# Reading a nanobody's interface with acylphosphatase

The target is an acylphosphatase from Synergistales, a small enzyme that hydrolyzes acyl phosphates.

Target sequence: MMPLKEAYVRVSGIVQGVGYRWQAIQKAESLGLKGWIRNRPDGDVDAILQGEETAVMDMIDWMRKGPPHAVVRNVSVQWSFPVNLFEDFRIRGY

The binder is a nanobody, whose three variable loops are called CDR1, CDR2 and CDR3.

Starting sequence: DVQLQASGGGSVQAGGSLRLSCVASQNISNFYAMGWYRQVPGSQRERVALISSDRIDYAGSVEGRFTISRDNAKNSIYLQMNNLKPEDSAVYYCRALSTRSYWGQGTQVTVSS

The site on the target pairs a helix, bearing R21, W22, I25, Q26 and E29, with a C-terminal loop running from E87 to Y94. Residues are numbered sequentially along each chain, not by an antibody scheme.

None of these binders has been made or tested; all structures and binding effects are predictions. Every replacement is in the binder, and each variant is compared with the working design, the best so far.

## CDR3 and the residues facing the helix

Does the model predict a gain, a loss or no change from L97M? A loss. L97, in CDR3, packs against the target's I25 and R90, while the methionine variant has no reliable pose. A longer, more flexible chain may fit this spot less well than a branched one.

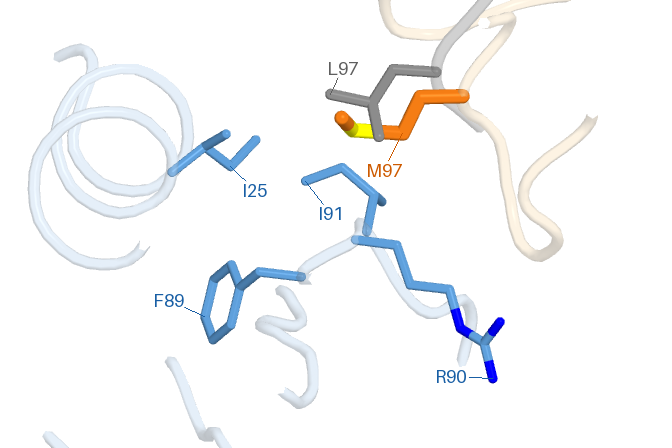
L97M beside the target's I25, F89, R90 and I91, with the old side chain gray, the new one orange and target residues blue. In every panel, a dashed line is a polar contact in that particular model; only those that persist from model to model count as bonds in the text.

Is the combination Y32N, L50F and R95Q expected to help, hurt or be neutral? It is expected to hurt, and its placement is uncertain. Y32, in CDR1, covers the target's R21, W22, I25 and I91, and L50, in CDR2, meets W22 and Q26. The binder's R95 forms salt bridges with the target's E29 and D88. Losing the ring or the charge could be costly, as could extra bulk at 50.

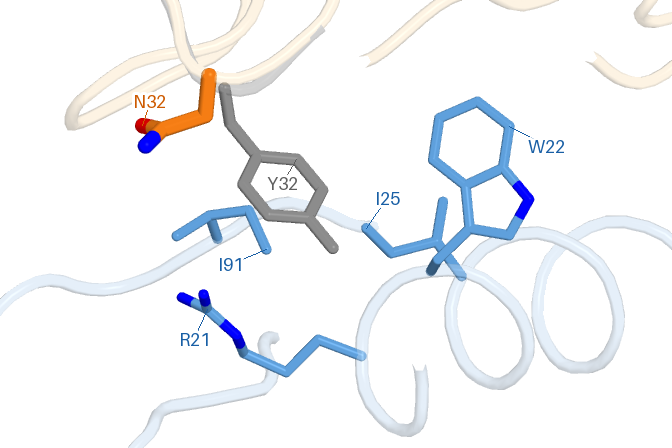
Y32N laid onto the earlier pose, near the target's R21, W22, I25 and I91.

How does the R55S, D57K variant compare with the working design in predicted affinity? It falls short. Both original CDR2 residues rest on the target's W22, and D57 also touches Q26. Serine may be too short to reach the tryptophan, though without a dependable pose this is conjecture.

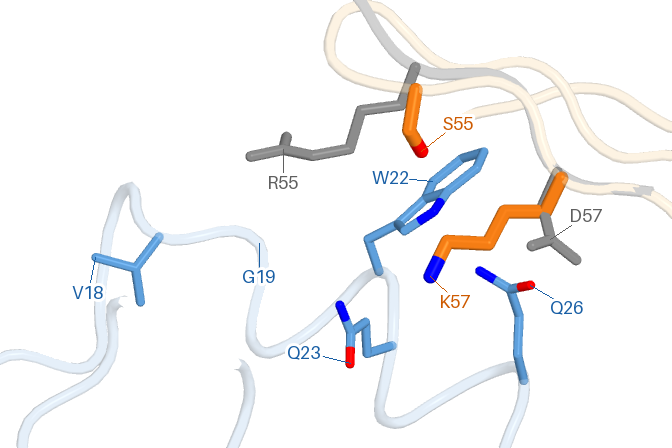
D57K and R55S overlaid on the earlier pose, with the target's G19, W22, Q23 and Q26.

Is the A33G, R95L, S98D variant predicted to bind more tightly or more loosely? More loosely, with no clear binding position. A33 in CDR1 and S98 in CDR3 only graze the target. The likelier culprit is R95L, since leucine cannot form salt bridges with the target's E29 and D88.

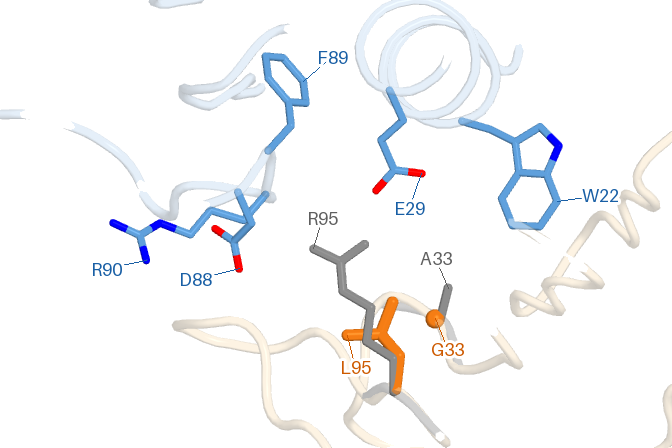
R95L and A33G set on the earlier pose, near the target's W22, E29, D88 and F89.

## CDR2 and the target's W22

For modelled binding, is the L50V, R55F, I56M variant an upgrade or a downgrade? A downgrade. L50 and R55 lie against the target's W22, which I56 just brushes. Valine shortens one contacting side chain and phenylalanine removes another's charge, but the pose is too uncertain to show which matters.

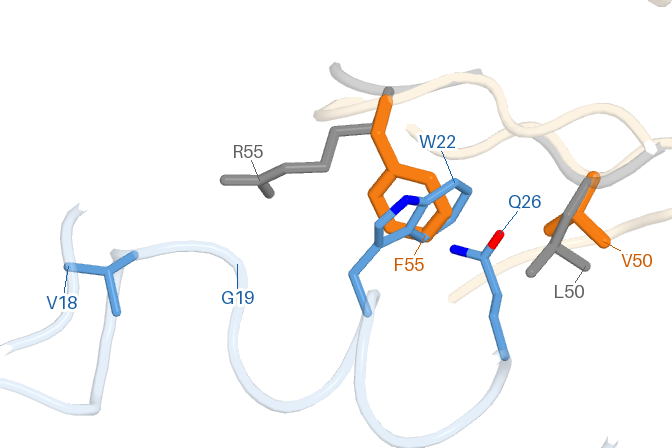
R55F and L50V superposed on the earlier pose, around the target's W22 and Q26.

Do S52W and S98D together weaken or strengthen predicted binding? They weaken it, and the model cannot place the variant confidently. The binder's small S52 already touches the target's W22, so tryptophan may not fit. S98D also adds a charge near the target's loop.

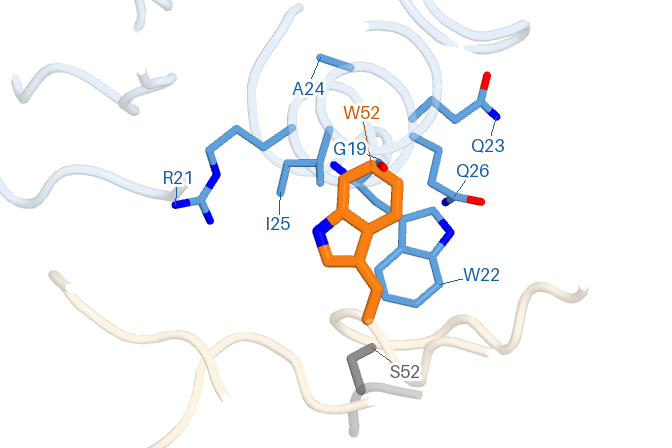
S52W placed on the earlier pose, among target residues including G19, W22, Q23 and Q26.

Gain, loss or no change from R55K with D57N? A predicted gain, and this becomes the working design. K55 keeps the contact with the target's W22. N57 leaves W22 but hydrogen-bonds to the target's Q26, plausibly because an amide can donate as well as accept. The binder's R95 also packs against the target's D88. Neither replacement can be credited alone.

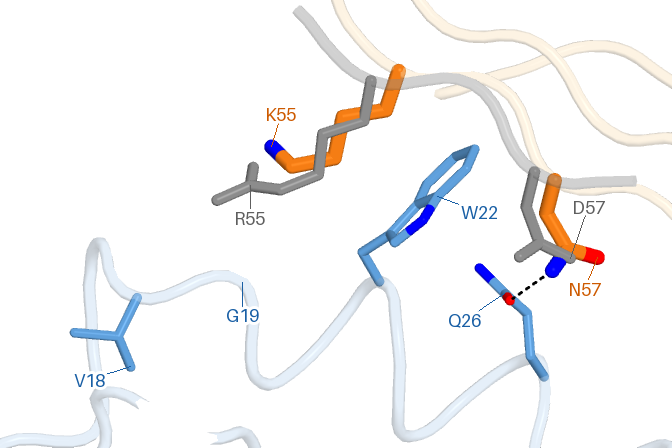
D57N and R55K with the target's V18, G19, W22 and Q26.

## CDR1, CDR3 and the target's C-terminal loop

How would you rate Y32R, T99R and R100D together: helpful, harmful or neutral? Very harmful, by prediction, with no trustworthy pose. Y32 lies on the target's I25 and I91 and hydrogen-bonds to the W22 backbone. In CDR3, T99 touches the target's R92, while R100 scarcely reaches R90. The new arginines may be repelled by the target's R21 and R92.

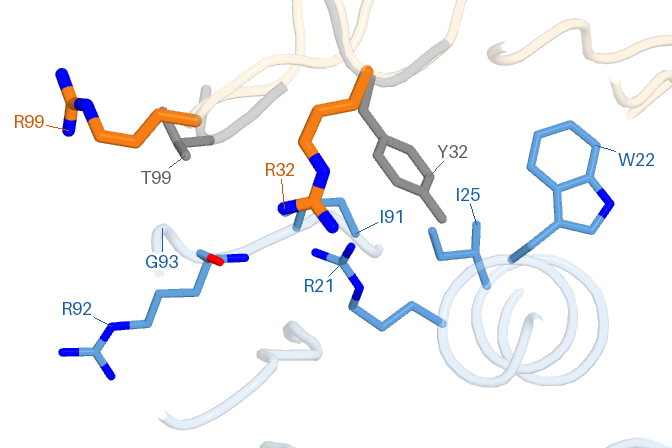
Y32R and T99R laid onto the earlier pose, near the target's R21, W22, I91 and R92.

Where does the S101T variant stand against the working design in computed affinity? Below it. Threonine keeps this CDR3 position's hydrogen bond to the target's D88 and adds packing there. However, the binder's W103 loses its hydrogen bond to D88, and R95 stops packing against it. The extra methyl group may disturb these neighbors.

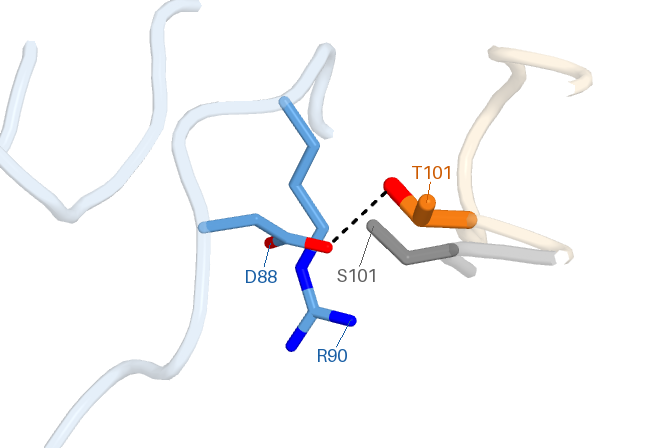
S101T beside the target's D88 and R90.

Should the Y32F, I56T, T99D variant hold the target more tightly or more loosely? Much more tightly, the model predicts, and all three replacements are carried forward. F32 gives up the hydroxyl and the hydrogen bond to the target's W22 backbone, but its ring now contacts R21, W22, I25, I91 and Y94. D99 still packs on the target's R92, whose charge it complements, and adds a hydrogen bond to the G93 backbone. T56 remains peripheral. Positions 32 and 99 probably explain the gain, though their shares are unknown.

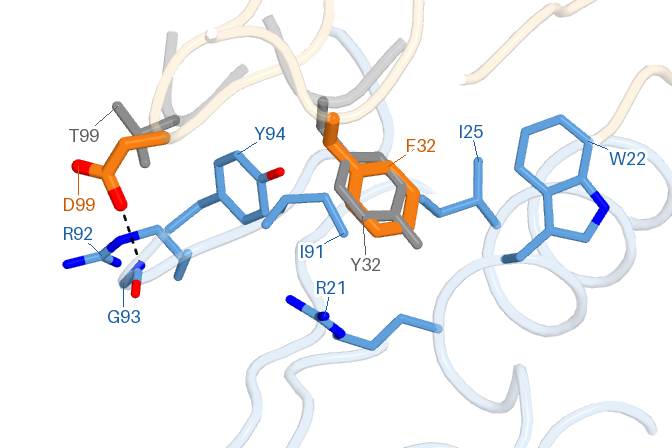
Y32F and T99D with the target's R21, W22, I25, I91, R92, G93 and Y94.

Is the F31L, F32I, N57W variant an upgrade or a downgrade? A steep predicted downgrade, without a settled pose. F31, in CDR1, only skims the target's Y94. More plausibly, isoleucine cannot match the broad ring of F32, or tryptophan cannot reproduce the hydrogen bond from N57 to the target's Q26.

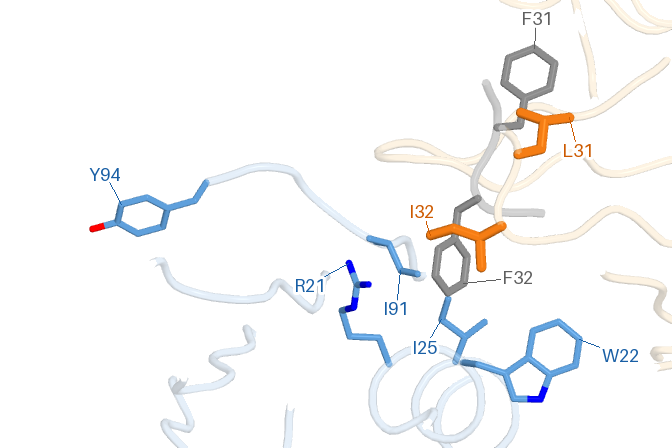
F32I and F31L near the target's R21, W22, I25, I91 and Y94.

Do F32Y, S98G and D99R strengthen or weaken modelled binding? They weaken it greatly. Y32 recovers the hydrogen bond to the target's W22 backbone but loses Y94. R99 loses both the target's R92 and G93, as charge repulsion would suggest. Position 98 stays marginal, and the binder's L97 slips off the target's I25. A regained hydrogen bond apparently cannot offset these losses.

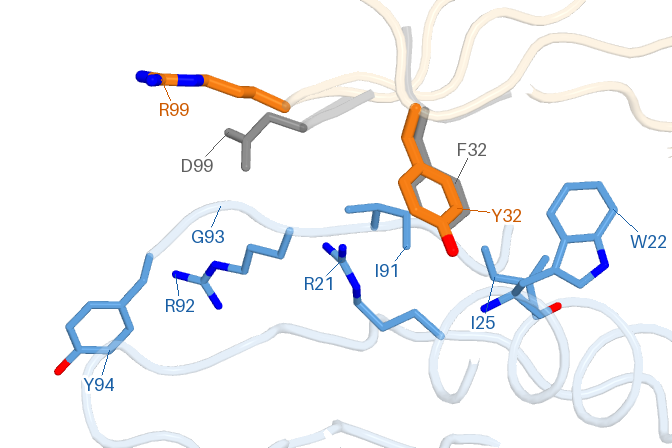
F32Y and D99R with the target's W22, I91, R92, G93 and Y94.

Does L97V bring a gain, a loss or no change? A computed gain, so V97 joins the working design. Leucine touches the target's I25, R90 and I91, whereas valine keeps only I25. Meanwhile the binder's S101 gains a hydrogen bond to the target's E87, and R95 packs against D88. Taken with L97M, this suggests that a compact side chain lets CDR3 settle better.

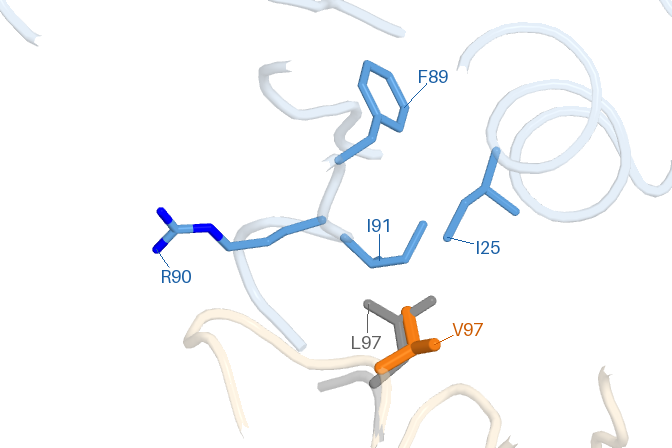
L97V beside the target's I25, F89, R90 and I91.

## CDR1 and its neighbors across the interface

Is the set F32R, L50R and S101A predicted to help, hurt or be neutral? To hurt badly, with no convincing pose. F32 and L50 both press on the target's W22, so the arginines put charge into largely nonpolar contacts. Alanine also lacks the hydroxyl through which S101 bonds to the target's E87 and D88.

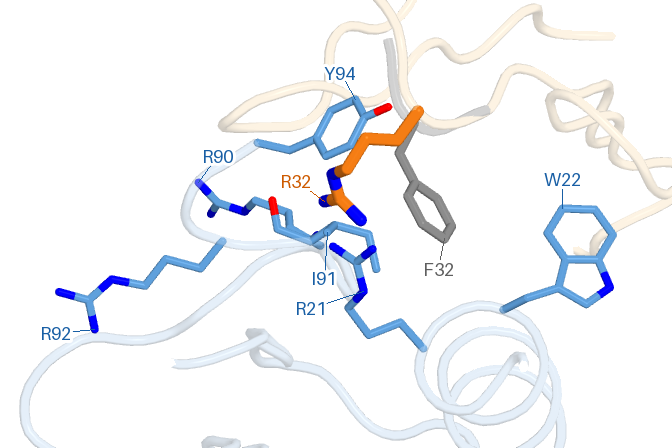
F32R overlaid on the earlier pose, near the target's R21, W22, I91, R92 and Y94.

How does the expected affinity of the F32M, T56S, N57R variant compare with the working design's? It falls far short, and its position is unresolved. Methionine is nonpolar but lacks the flat face that F32 offers the target's R21, W22, I91 and Y94. Arginine may overshoot the target's Q26, the hydrogen-bond partner of N57. T56 has little contact to lose.

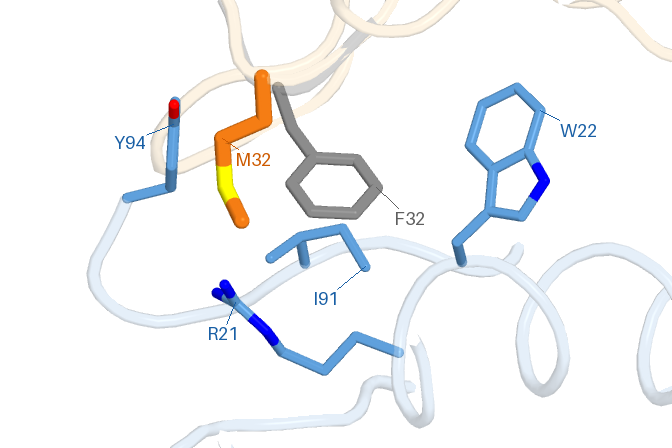
F32M set on the earlier pose, with the target's R21, W22, I91 and Y94.

With F32Y and S52D, is predicted binding tighter or looser? Far looser, with no reliable placement. The restored hydroxyl may unsettle the ring's contact with the target's Y94, and aspartate puts a charge where S52 meets the target's W22. Either could be responsible.

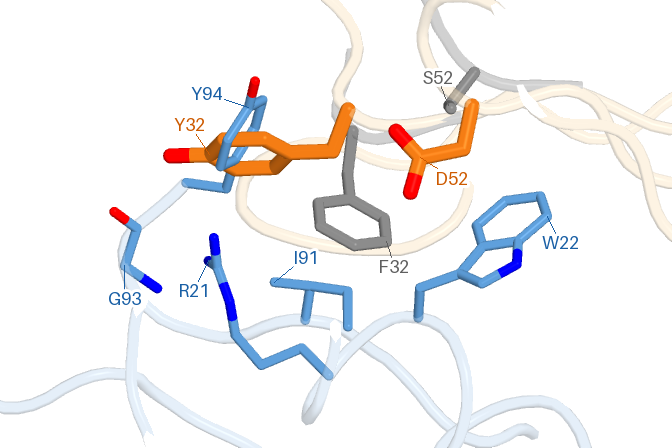
F32Y and S52D superposed on the earlier pose, near the target's R21, W22, I91 and Y94.

Is the N30R, F31I variant a modelled upgrade or downgrade? A downgrade. Both original CDR1 residues lightly touch the target's Y94, and neither new one keeps a steady contact. The binder's F32 also loses Y94, D99 stops packing on the target's R92, and S101 loses its hydrogen bond to E87. These edge residues may help position their neighbors.

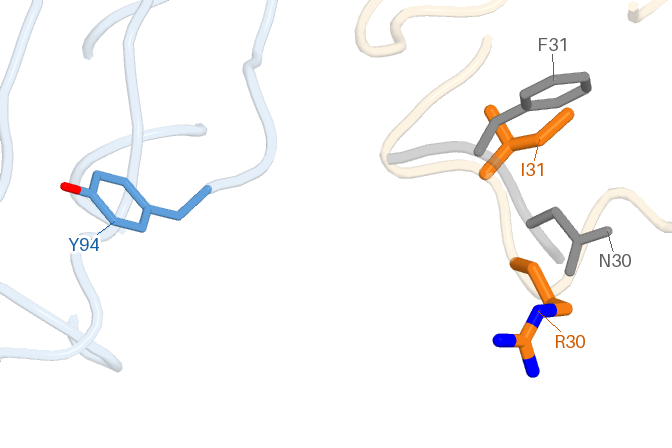
N30R and F31I beside the target's Y94.

## What this target wants

The best design carries Y32F, R55K, I56T, D57N, L97V and T99D. It is predicted to bind far better than the starting nanobody, with a confidently modelled interface.

Final sequence: DVQLQASGGGSVQAGGSLRLSCVASQNISNFFAMGWYRQVPGSQRERVALISSDKTNYAGSVEGRFTISRDNAKNSIYLQMNNLKPEDSAVYYCRAVSDRSYWGQGTQVTVSS

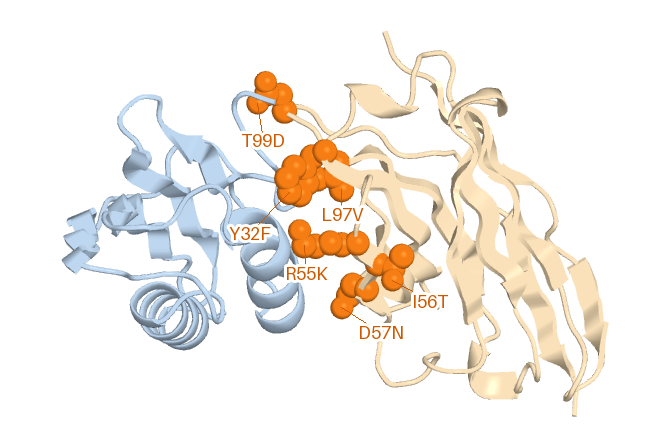
The final complex, with the target pale blue, the binder pale orange and side chains that differ from the start as orange spheres.

Against the target's helix, the predictions favor phenylalanine at binder position 32, spanning R21 and W22 and reaching the loop's I91 and Y94. The binder's L50, small S52 and long K55 surround W22, while an amide at 57 hydrogen-bonds to Q26. Framework residues Y37 and R47, never varied, engage the target's E29.

Along the target's loop, they favor matched charges and hydrogen bonds: the binder's R95 linking E29 and D88, S101 bonding to E87 and D88, W103 to D88, and D99 beside R92 and G93. The binder's residues 98 and 99 also pair backbone to backbone with the target's I91. Position 97 does best with a compact valine on the target's I25.

The predictions disfavor methionine at 97 and threonine at 101, each tried alone. Combined replacements argue, less directly, against losing the ring at 32 or the charge at 95, against arginine at 99, against bulk or charge at 50 and 52, against large side chains at 57, and against disturbing 30 and 31.